# Editing a minibinder against a DUF4168 domain

The target was a DUF4168 domain-containing protein from Bacteroidota.

Target sequence: MSKKIFTTAILSMFAVVAFAQQQMPMQQQQKKVTTDYSDEEIETFVEANLDVTKVQQEAKKESMNIIKKNDLDLDRFNEIVAIQQGQSDEEASKAEMKAFNAAAQEIMANNQKTQSKMVAALENHDISQEKYQKIMMAYQQDEDFRKKVDTVVQSKSQG

Starting binder sequence: GETKRFFENRMFFFNMMNKLNRQMKILQDLLKEIEKDDDDDDSDEAKEIITKALKKAILPYLRQYMKYIKEDQ

This is the structural model for those sequences.
Amino acid sequence: MSKKIFTTAILSMFAVVAFAQQQMPMQQQQKKVTTDYSDEEIETFVEANLDVTKVQQEAKKESMNIIKKNDLDLDRFNEIVAIQQGQSDEEASKAEMKAFNAAAQEIMANNQKTQSKMVAALENHDISQEKYQKIMMAYQQDEDFRKKVDTVVQSKSQG
Amino acid sequence: GETKRFFENRMFFFNMMNKLNRQMKILQDLLKEIEKDDDDDDSDEAKEIITKALKKAILPYLRQYMKYIKEDQ
């Protein structure tokens, strides 16, 4: 493999990641969305969302366990992230960097598994990830739709 | 309150995880191609470049994810 072709591909990858983060802040992606969803679609969304929430809560616990397993705490892990981004004048020791790299790799692997579990939860309820996200956008943007969804959430939380 | 937290958590996981997973897959596939040429000194340099690129792609995601883990509520 030629170094020139390989180097060009890597630099293109960096540009895509940086561009996506600059072009798509979460609030500016909000466009006018439809709220014309049936009662059945709202119930499916709420049931799927309950399962997605459980998966995310499990992932949070596992991420904390991974950090502790590598002899770091959450504050120090976060500080090392800032050091690596050039946002802190502090330094991390060689041993701390080894622990950080191991924890970061395990957290990223756990997050990939978490995404697969979230997709599976949506599939179990016959809702696509795209449709789930569209309903999430409607929930965020439209107060009347949000109240309708919240009513369904409350009815299922007590049952 | 719960509406803001609900939106931030769900949008964070779907939007950031999708973008990051695509970048990681492409870089991991490049690593596999380079490992087929293990006898070349240039392959070690390429592995270092890809590893550095993976760290740069992961750090912004990790920073946002740590905010969610650190929140009490």
């Amino acid at each position: 493999m030629s170094k020139k072709i390989f180097t060009t591909a890597i630099l293109s990858m960096f540009a895509v990641v940086a561009f996506a983060q600059q072009q798509m802040p979460m609030q500016q992606q909000q466009k006018k969305v439809t709220t014309d969803y049936s009662d059945e679609e709202i119930e499916t969304f709420v049931e799927a969302n309950l399962d997605v929430t459980k998966v995310q809560q499990e992932a949070k616990k596992e991420s904390m366990n991974i950090i502790k397993k590598n002899d770091l705490d959450l504050d120090r892990f976060n500080e090392i992230v800032a050091i690596q981004q050039g946002q802190s004048d502090e330094e991390a020791s060689k041993a701390e960097m080894k622990a950080f790299n191991a924890a970061a790799q395990e957290i990223m692997a756990n997050n990939q598994k978490t995404q697969s579990k979230m997709v599976a939860a949506l599939e179990n309820h016959d809702i696509s990830q795209e449709k789930y996200q569209k309903i999430m956008m409607a929930y965020q943007q439209d107060e009347d739709f949000r109240k309708k969804v919240d009513t369904v959430v409350q009815s299922k939380s007590q049952g | 309150g719960e509406t803001k937290r609900f939106f931030e958590n769900r949008m964070f996981f779907f939007n950031m995880m999708n973008k990051l997973n695509r970048q990681m897959k492409i870089l991991q596939d490049l690593l596999k191609e380079i490992e087929k040429d293990d006898d070349d000194d240039d392959s070690d340099e390429a592995k270092e470049i890809i590893t550095k690129a993976l760290k740069k792609a992961i750090l912004p995601y990790l920073r946002q994810y740590m905010k969610y883990i650190k929140e009490d509520q």

All structures and binding outcomes here came from computed predictions, not measurements.

## Helix 2 and its neighbours

Step 1 made Lys19Leu/Ile58Val/Met66Thr in the binder. Lys19 had grazed target Ala20 and Met24, Ile58 lay against target Met108, and Met66 against target Ile67, Phe77 and Asn78. Together the edits were predicted to be neutral, so the starting design remained the parent, the best so far. Val58 kept its contact, while Thr66 traded target Ile67 for Leu74 and hydrogen-bonded to Asn78, perhaps an even exchange.

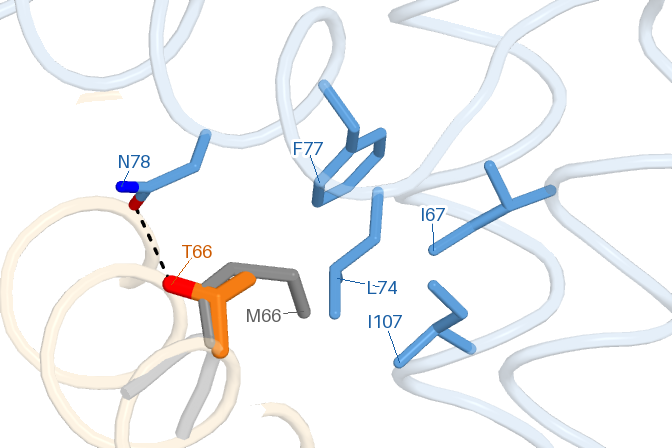
Met66Thr near target Ile67, Phe77 and Asn78, with the old side chain gray, the new one orange and target residues blue. Only one of the repeated predictions is pictured each time, with dashes for its possible hydrogen bonds; the text follows the consensus of the predictions, so the two can differ.

Step 2 tried Ile26Thr/Tyr61Trp/Lys70Gln. Ile26 had touched target Met13, Tyr61 packed on target Met108 and hydrogen-bonded to Asn111, and Lys70 formed a salt bridge with target Asp75. With these edits, the binder was expected to track the parent closely, and they were set aside. Thr26 lost contact, Trp61 kept only the packing, and Gln70 bonded to target Asn78 instead. Neither original polar link seemed essential.

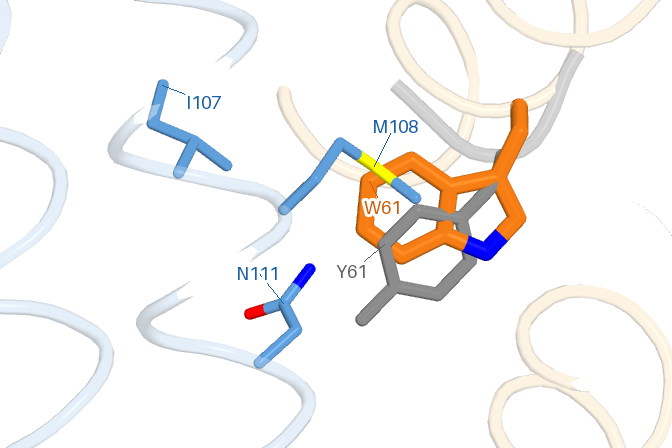
Tyr61Trp beside target Met108 and Asn111.

Step 3 introduced Ala46Leu/Pro60Asn. Ala46 had rested on target Phe6, and Pro60 only brushed target Gln21 and Gln85. Predicted affinity moved upward, and this design became the parent. Leu46 reached target Thr7 as well as Phe6, and Asn60 hydrogen-bonded to both glutamines. A longer hydrophobic side chain and an amide able to donate and accept bonds were both plausible contributors.

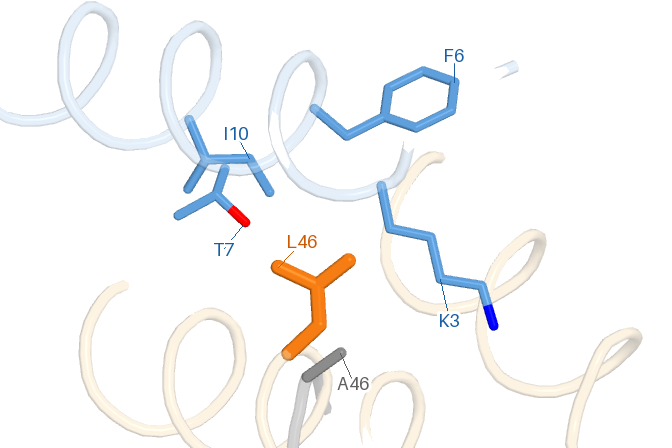
Ala46Leu near target Phe6 and Thr7, with the old binder laid onto the new pose.

Step 4 was Tyr65Glu/Met66Ser. Tyr65 had packed on target Ile107 and hydrogen-bonded to Ser63 and Asn111, while Met66 covered target Ile67, Phe77 and Asn78. The computed outcome was strongly negative, and the pair was dropped. Glu65 kept only the bond to target Ser63, and Ser66 only bonded to Asn78. Since threonine had been tolerated at 66, replacing the ring at 65 with a charge was the likelier cause.

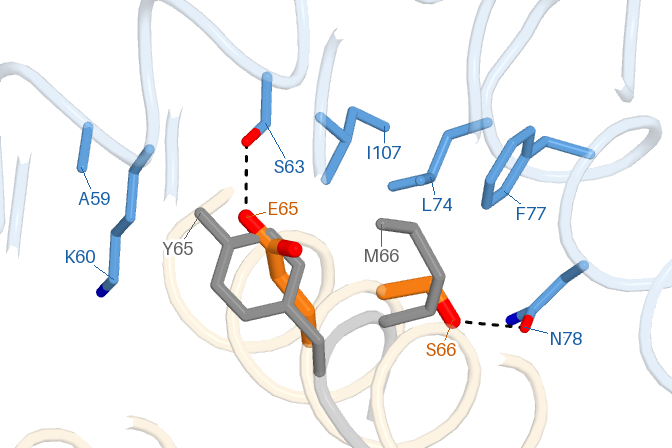
Tyr65Glu/Met66Ser among target Ser63, Phe77, Asn78 and Ile107.

Step 5 tested Ala53Ile/Leu59Phe. Ala53 had touched target Phe14, and Leu59 sat among target Val81, Gln84, Gln85 and Phe100. According to the model, the pair probably lowered affinity, so the parent stood. Ile53 added target Leu11, but Phe59 lost Val81. A rigid ring may have fitted less well than leucine, though the edits were not separated.

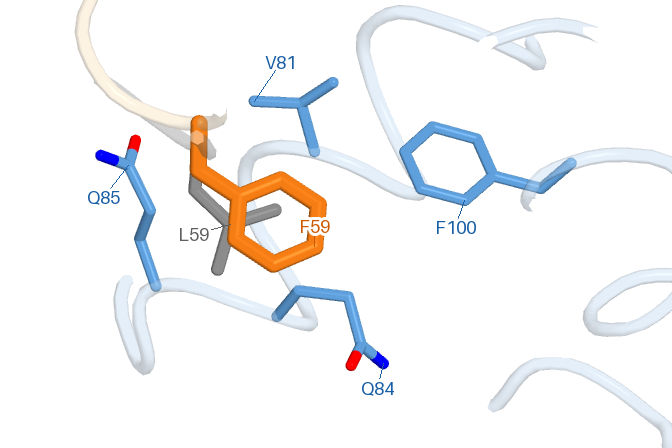
Leu59Phe among target Val81, Gln84, Gln85 and Phe100.

Step 6 combined Met16Val/Leu20Phe/Ala53Leu. Met16 had packed on target Ala20 and Met24, Leu20 on target Val17 and Gln21, and Ala53 on target Phe14. The combination was predicted to be neutral and was not kept. Phe20 turned to target Met108, while Val16 and Leu53 made little or no contact, so gains and losses may have cancelled.

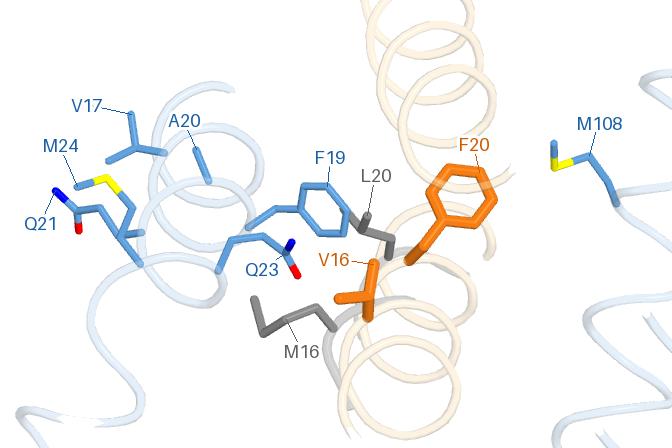
Met16Val/Leu20Phe near target Val17, Ala20, Met24 and Met108.

Step 7 made Ile69Trp/Lys70Trp. Ile69 had lain against target Met64 and Leu74, and Lys70 paired with target Asp75. With both tryptophans, the binder was expected to fall far short of the parent, and they were discarded. Trp69 touched only target Lys60, Trp70 took over Met64 and Leu74, and binder Tyr65 lost its hold on target Ile107 and Asn111. The salt bridge also went, but step 2 had tolerated that, making bulk the likelier problem.

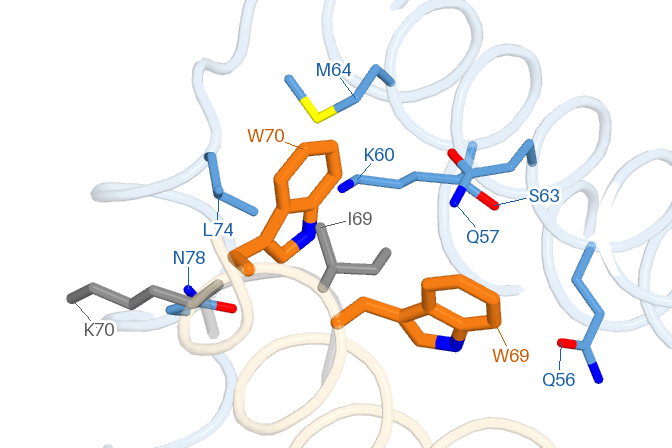
Ile69Trp/Lys70Trp near target Lys60, Met64 and Leu74.

## Helix 1 and the flanking contacts

Step 8 introduced Thr3Ile/Arg10Ser. In the parent, Thr3 had no stable contact and Arg10 merely grazed target Gln56. Modelled affinity rose, giving a new parent. Ile3 packed on target Asp150 and Val153, Ser10 hydrogen-bonded to target Thr53 and, through the backbone, Gln56, and binder Lys4 engaged target Tyr139. Removing a long, little-used side chain while adding a hydrophobic one may have seated the helix better.

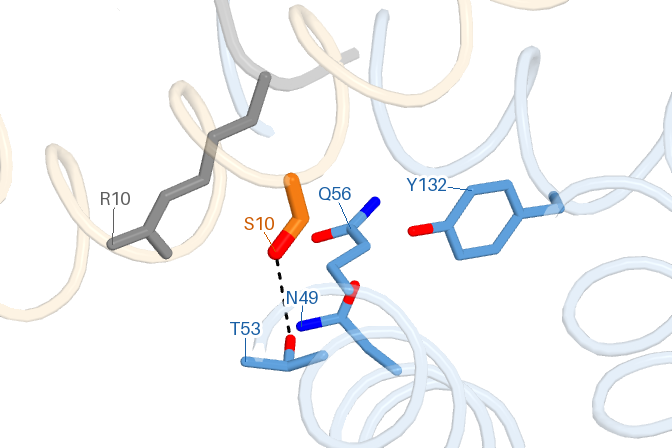
Arg10Ser beside target Thr53 and Gln56.

Step 9 tried Asn21Thr/Ile58Gln. Asn21 had hydrogen-bonded to target Gln115, and Ile58 touched target Met108. The computed outcome was flat, leaving the parent in place. Thr21 lost the bond, but Gln58 still packed on the methionine, suggesting that this contact did not require a branched hydrophobic residue.

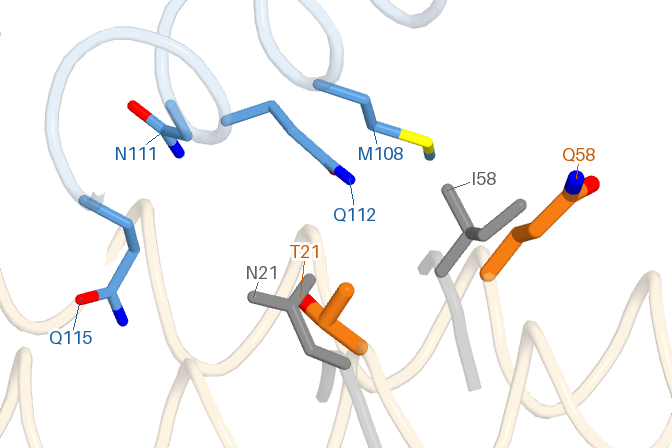
Asn21Thr/Ile58Gln near target Met108, Gln112 and Gln115.

Step 10 was Met11Ser/Lys19Arg/Asp42Leu. Met11 had packed on target Met136 and Gln140, Lys19 skimmed target Met24 and Pro25, and Asp42 skimmed target Lys3. The model indicated that affinity probably did not change, and the edits were left out. Ser11 still touched target Met136 and bonded to Gln140, apparently an adequate substitute. Arg19 made no lasting contact, and Leu42 packed on target Lys3.

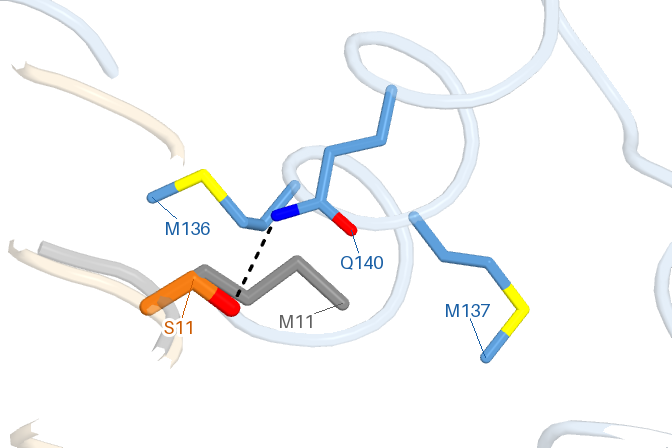
Met11Ser beside target Met136 and Gln140.

Step 11 tested Phe7Tyr/Phe13Tyr/Asp37Phe. Phe7 had filled a largely hydrophobic pocket of target Phe45, Asn49, Met136, Tyr139, Val149 and Val153. Phe13 lay on target Gln56 and Thr114, and Asp37 brushed target Met1 and Phe6. The set was a predicted setback and was dropped. Tyr13 and Phe37 gained packing, but Tyr7 lost target Phe45 and both valines. A hydroxyl is costly to bury without a partner, which may explain the loss, though Tyr7 was not tested alone.

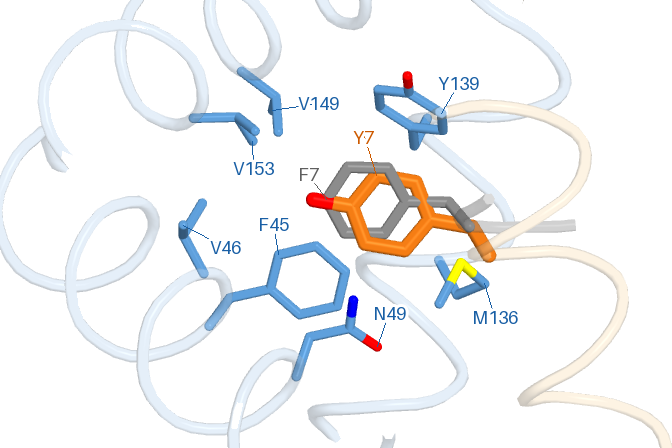
Phe7Tyr among target Phe45, Met136, Tyr139, Val149 and Val153.

Step 12 made Glu33Trp/Arg63Ser. Glu33 had scarcely reached target Phe6, and Arg63 hydrogen-bonded to target Gln85. The edited binder was expected to match the parent, which was retained. Trp33 packed on target Lys3 and Phe6, while Ser63 lost the bond. The changes may have offset each other, or both sites mattered little.

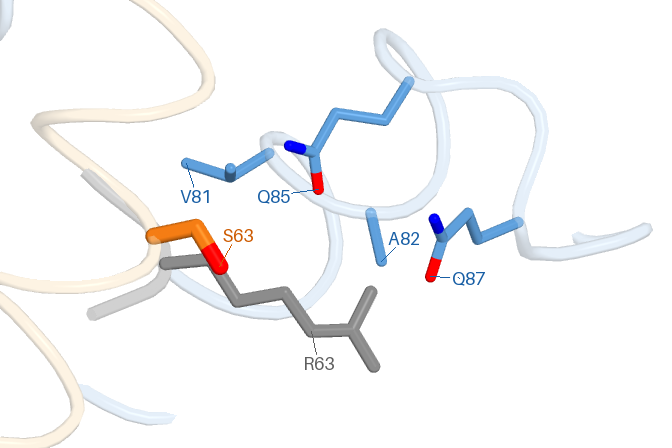
Arg63Ser near target Val81 and Gln85.

## The middle of the interface

Step 13 combined Phe13Met/Leu20Phe/Ile58Gln. Phe13 had touched target Gln56 and Thr114, and both Leu20 and Ile58 now touched target Met108. Predicted affinity moved upward, and all the edits entered the parent. Met13 kept only target Gln56, while Phe20 and Gln58 stayed on Met108, so the contacts did not explain the gain. Those last two edits had appeared in neutral steps, hinting at Met13 or at the combination.

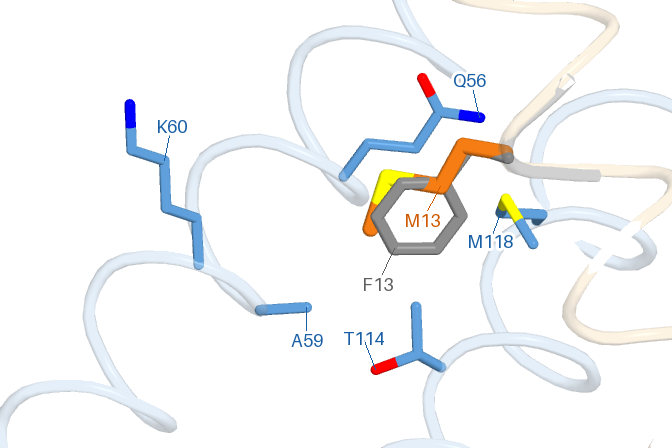
Phe13Met near target Gln56 and Thr114.

Step 14 introduced Met11Ser/Met17Ser/Asn18Thr. Met11 had rested on target Met136, Met17 on target Asn111, Thr114 and Met118, and Asn18 only grazed target Gln115, Gln129 and Gln133. The computed outcome was positive, and the design became the parent. Ser11 hydrogen-bonded to target Gln140, Ser17 to Asn111 and Thr18 to Gln115. Short hydroxyl side chains seemed to suit this amide-rich surface, although Ser11 had brought no evident gain in step 10.

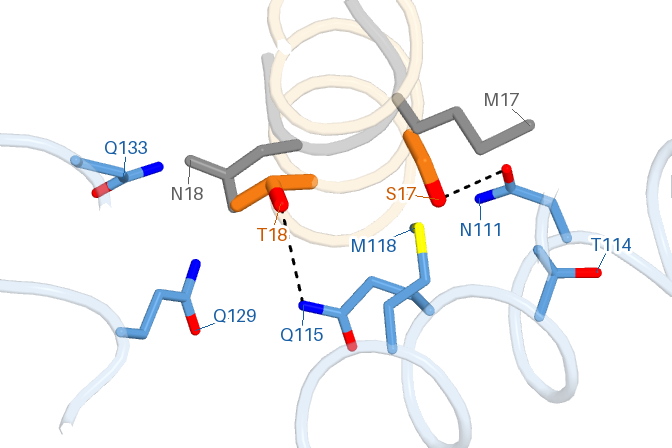
Met17Ser/Asn18Thr near target Asn111, Thr114 and Gln115.

## The pocket on helix 1 and the patches on helix 2

Step 15 tried Phe7Met/Gln28Asn/Tyr61Phe. Phe7 had occupied its pocket, Gln28 had no steady partner, and Tyr61 packed on target Met108 and bonded to Asn111. By the model, affinity was probably unaltered, so the parent stayed. Asn28 remained unengaged, and Phe61 kept the packing without the bond. Met7 lost the target valines, as tyrosine had, but kept Phe45, suggesting that a nonpolar side chain reaching that residue could suffice.

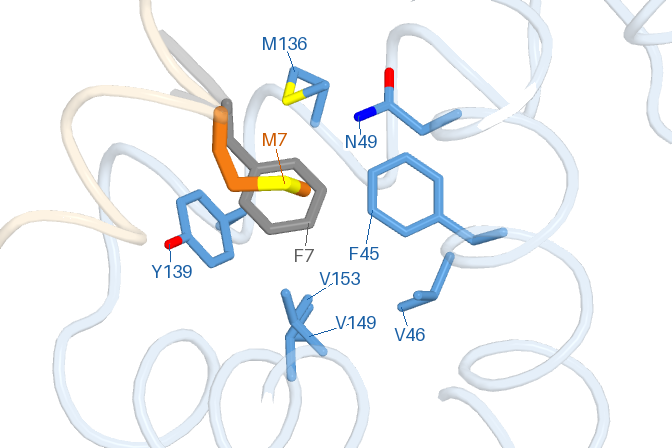
Phe7Met among target Phe45, Met136 and Tyr139.

Step 16 was Asp38Pro/Met66Ala. Asp38, in the loop, had no regular contact, and Met66 covered target Ile67, Phe77 and Asn78. The pair was predicted to be neutral and was not adopted. Pro38 stayed clear of the target, and Ala66 touched only Asn78. Methionine's packing thus looked dispensable, supporting the suspicion that position 65 drove the loss in step 4.

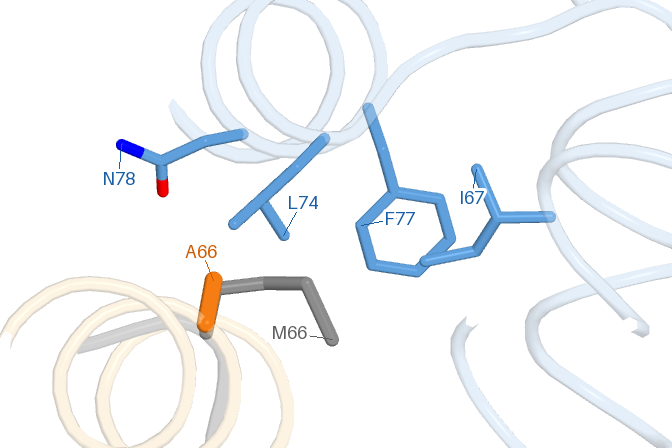
Met66Ala near target Ile67, Phe77 and Asn78.

## What the target wants from a binder

The best design came from step 14 and carried Thr3Ile/Arg10Ser/Met11Ser/Phe13Met/Met17Ser/Asn18Thr/Leu20Phe/Ala46Leu/Ile58Gln/Pro60Asn. It was predicted to bind far better than the start, with a confidently modelled interface.

Final binder sequence: GEIKRFFENSSFMFNMSTKFNRQMKILQDLLKEIEKDDDDDDSDELKEIITKALKKAQLNYLRQYMKYIKEDQ

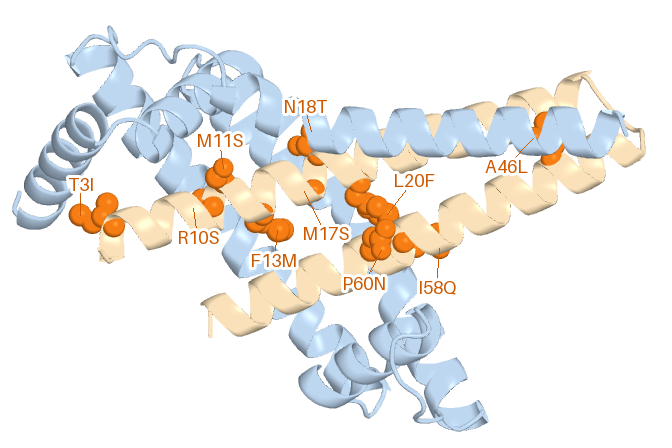
The whole final complex, with the target pale blue, the binder pale orange and side chains that differ from the start as orange spheres.

On helix 1, the predictions favored nonpolar anchors: Ile3 by target Val153, and phenylalanine or methionine at 7 against target Phe45. Binder Phe14, never edited, packed on target Met118, Leu122 and Tyr132. They also favored small hydroxyl residues at 10, 11, 17 and 18, facing target Thr53, Gln140, Asn111 and Gln115, along with Met13 on target Gln56 and Phe20 on target Met108.

On helix 2, they favored Leu46 on target Phe6, Leu59 and Asn60 by target Gln85, an aromatic ring at 61 on target Met108, Tyr65 between target Ser63 and Ile107, and Ile69 on target Met64 and Leu74. Binder positions 58 and 66 tolerated varied side chains.

The predictions argued most strongly against Tyr65Glu/Met66Ser and paired tryptophans at 69 and 70, and also against the sets containing Leu59Phe or Phe7Tyr. Because edits always came in groups, each single-position preference remained an inference.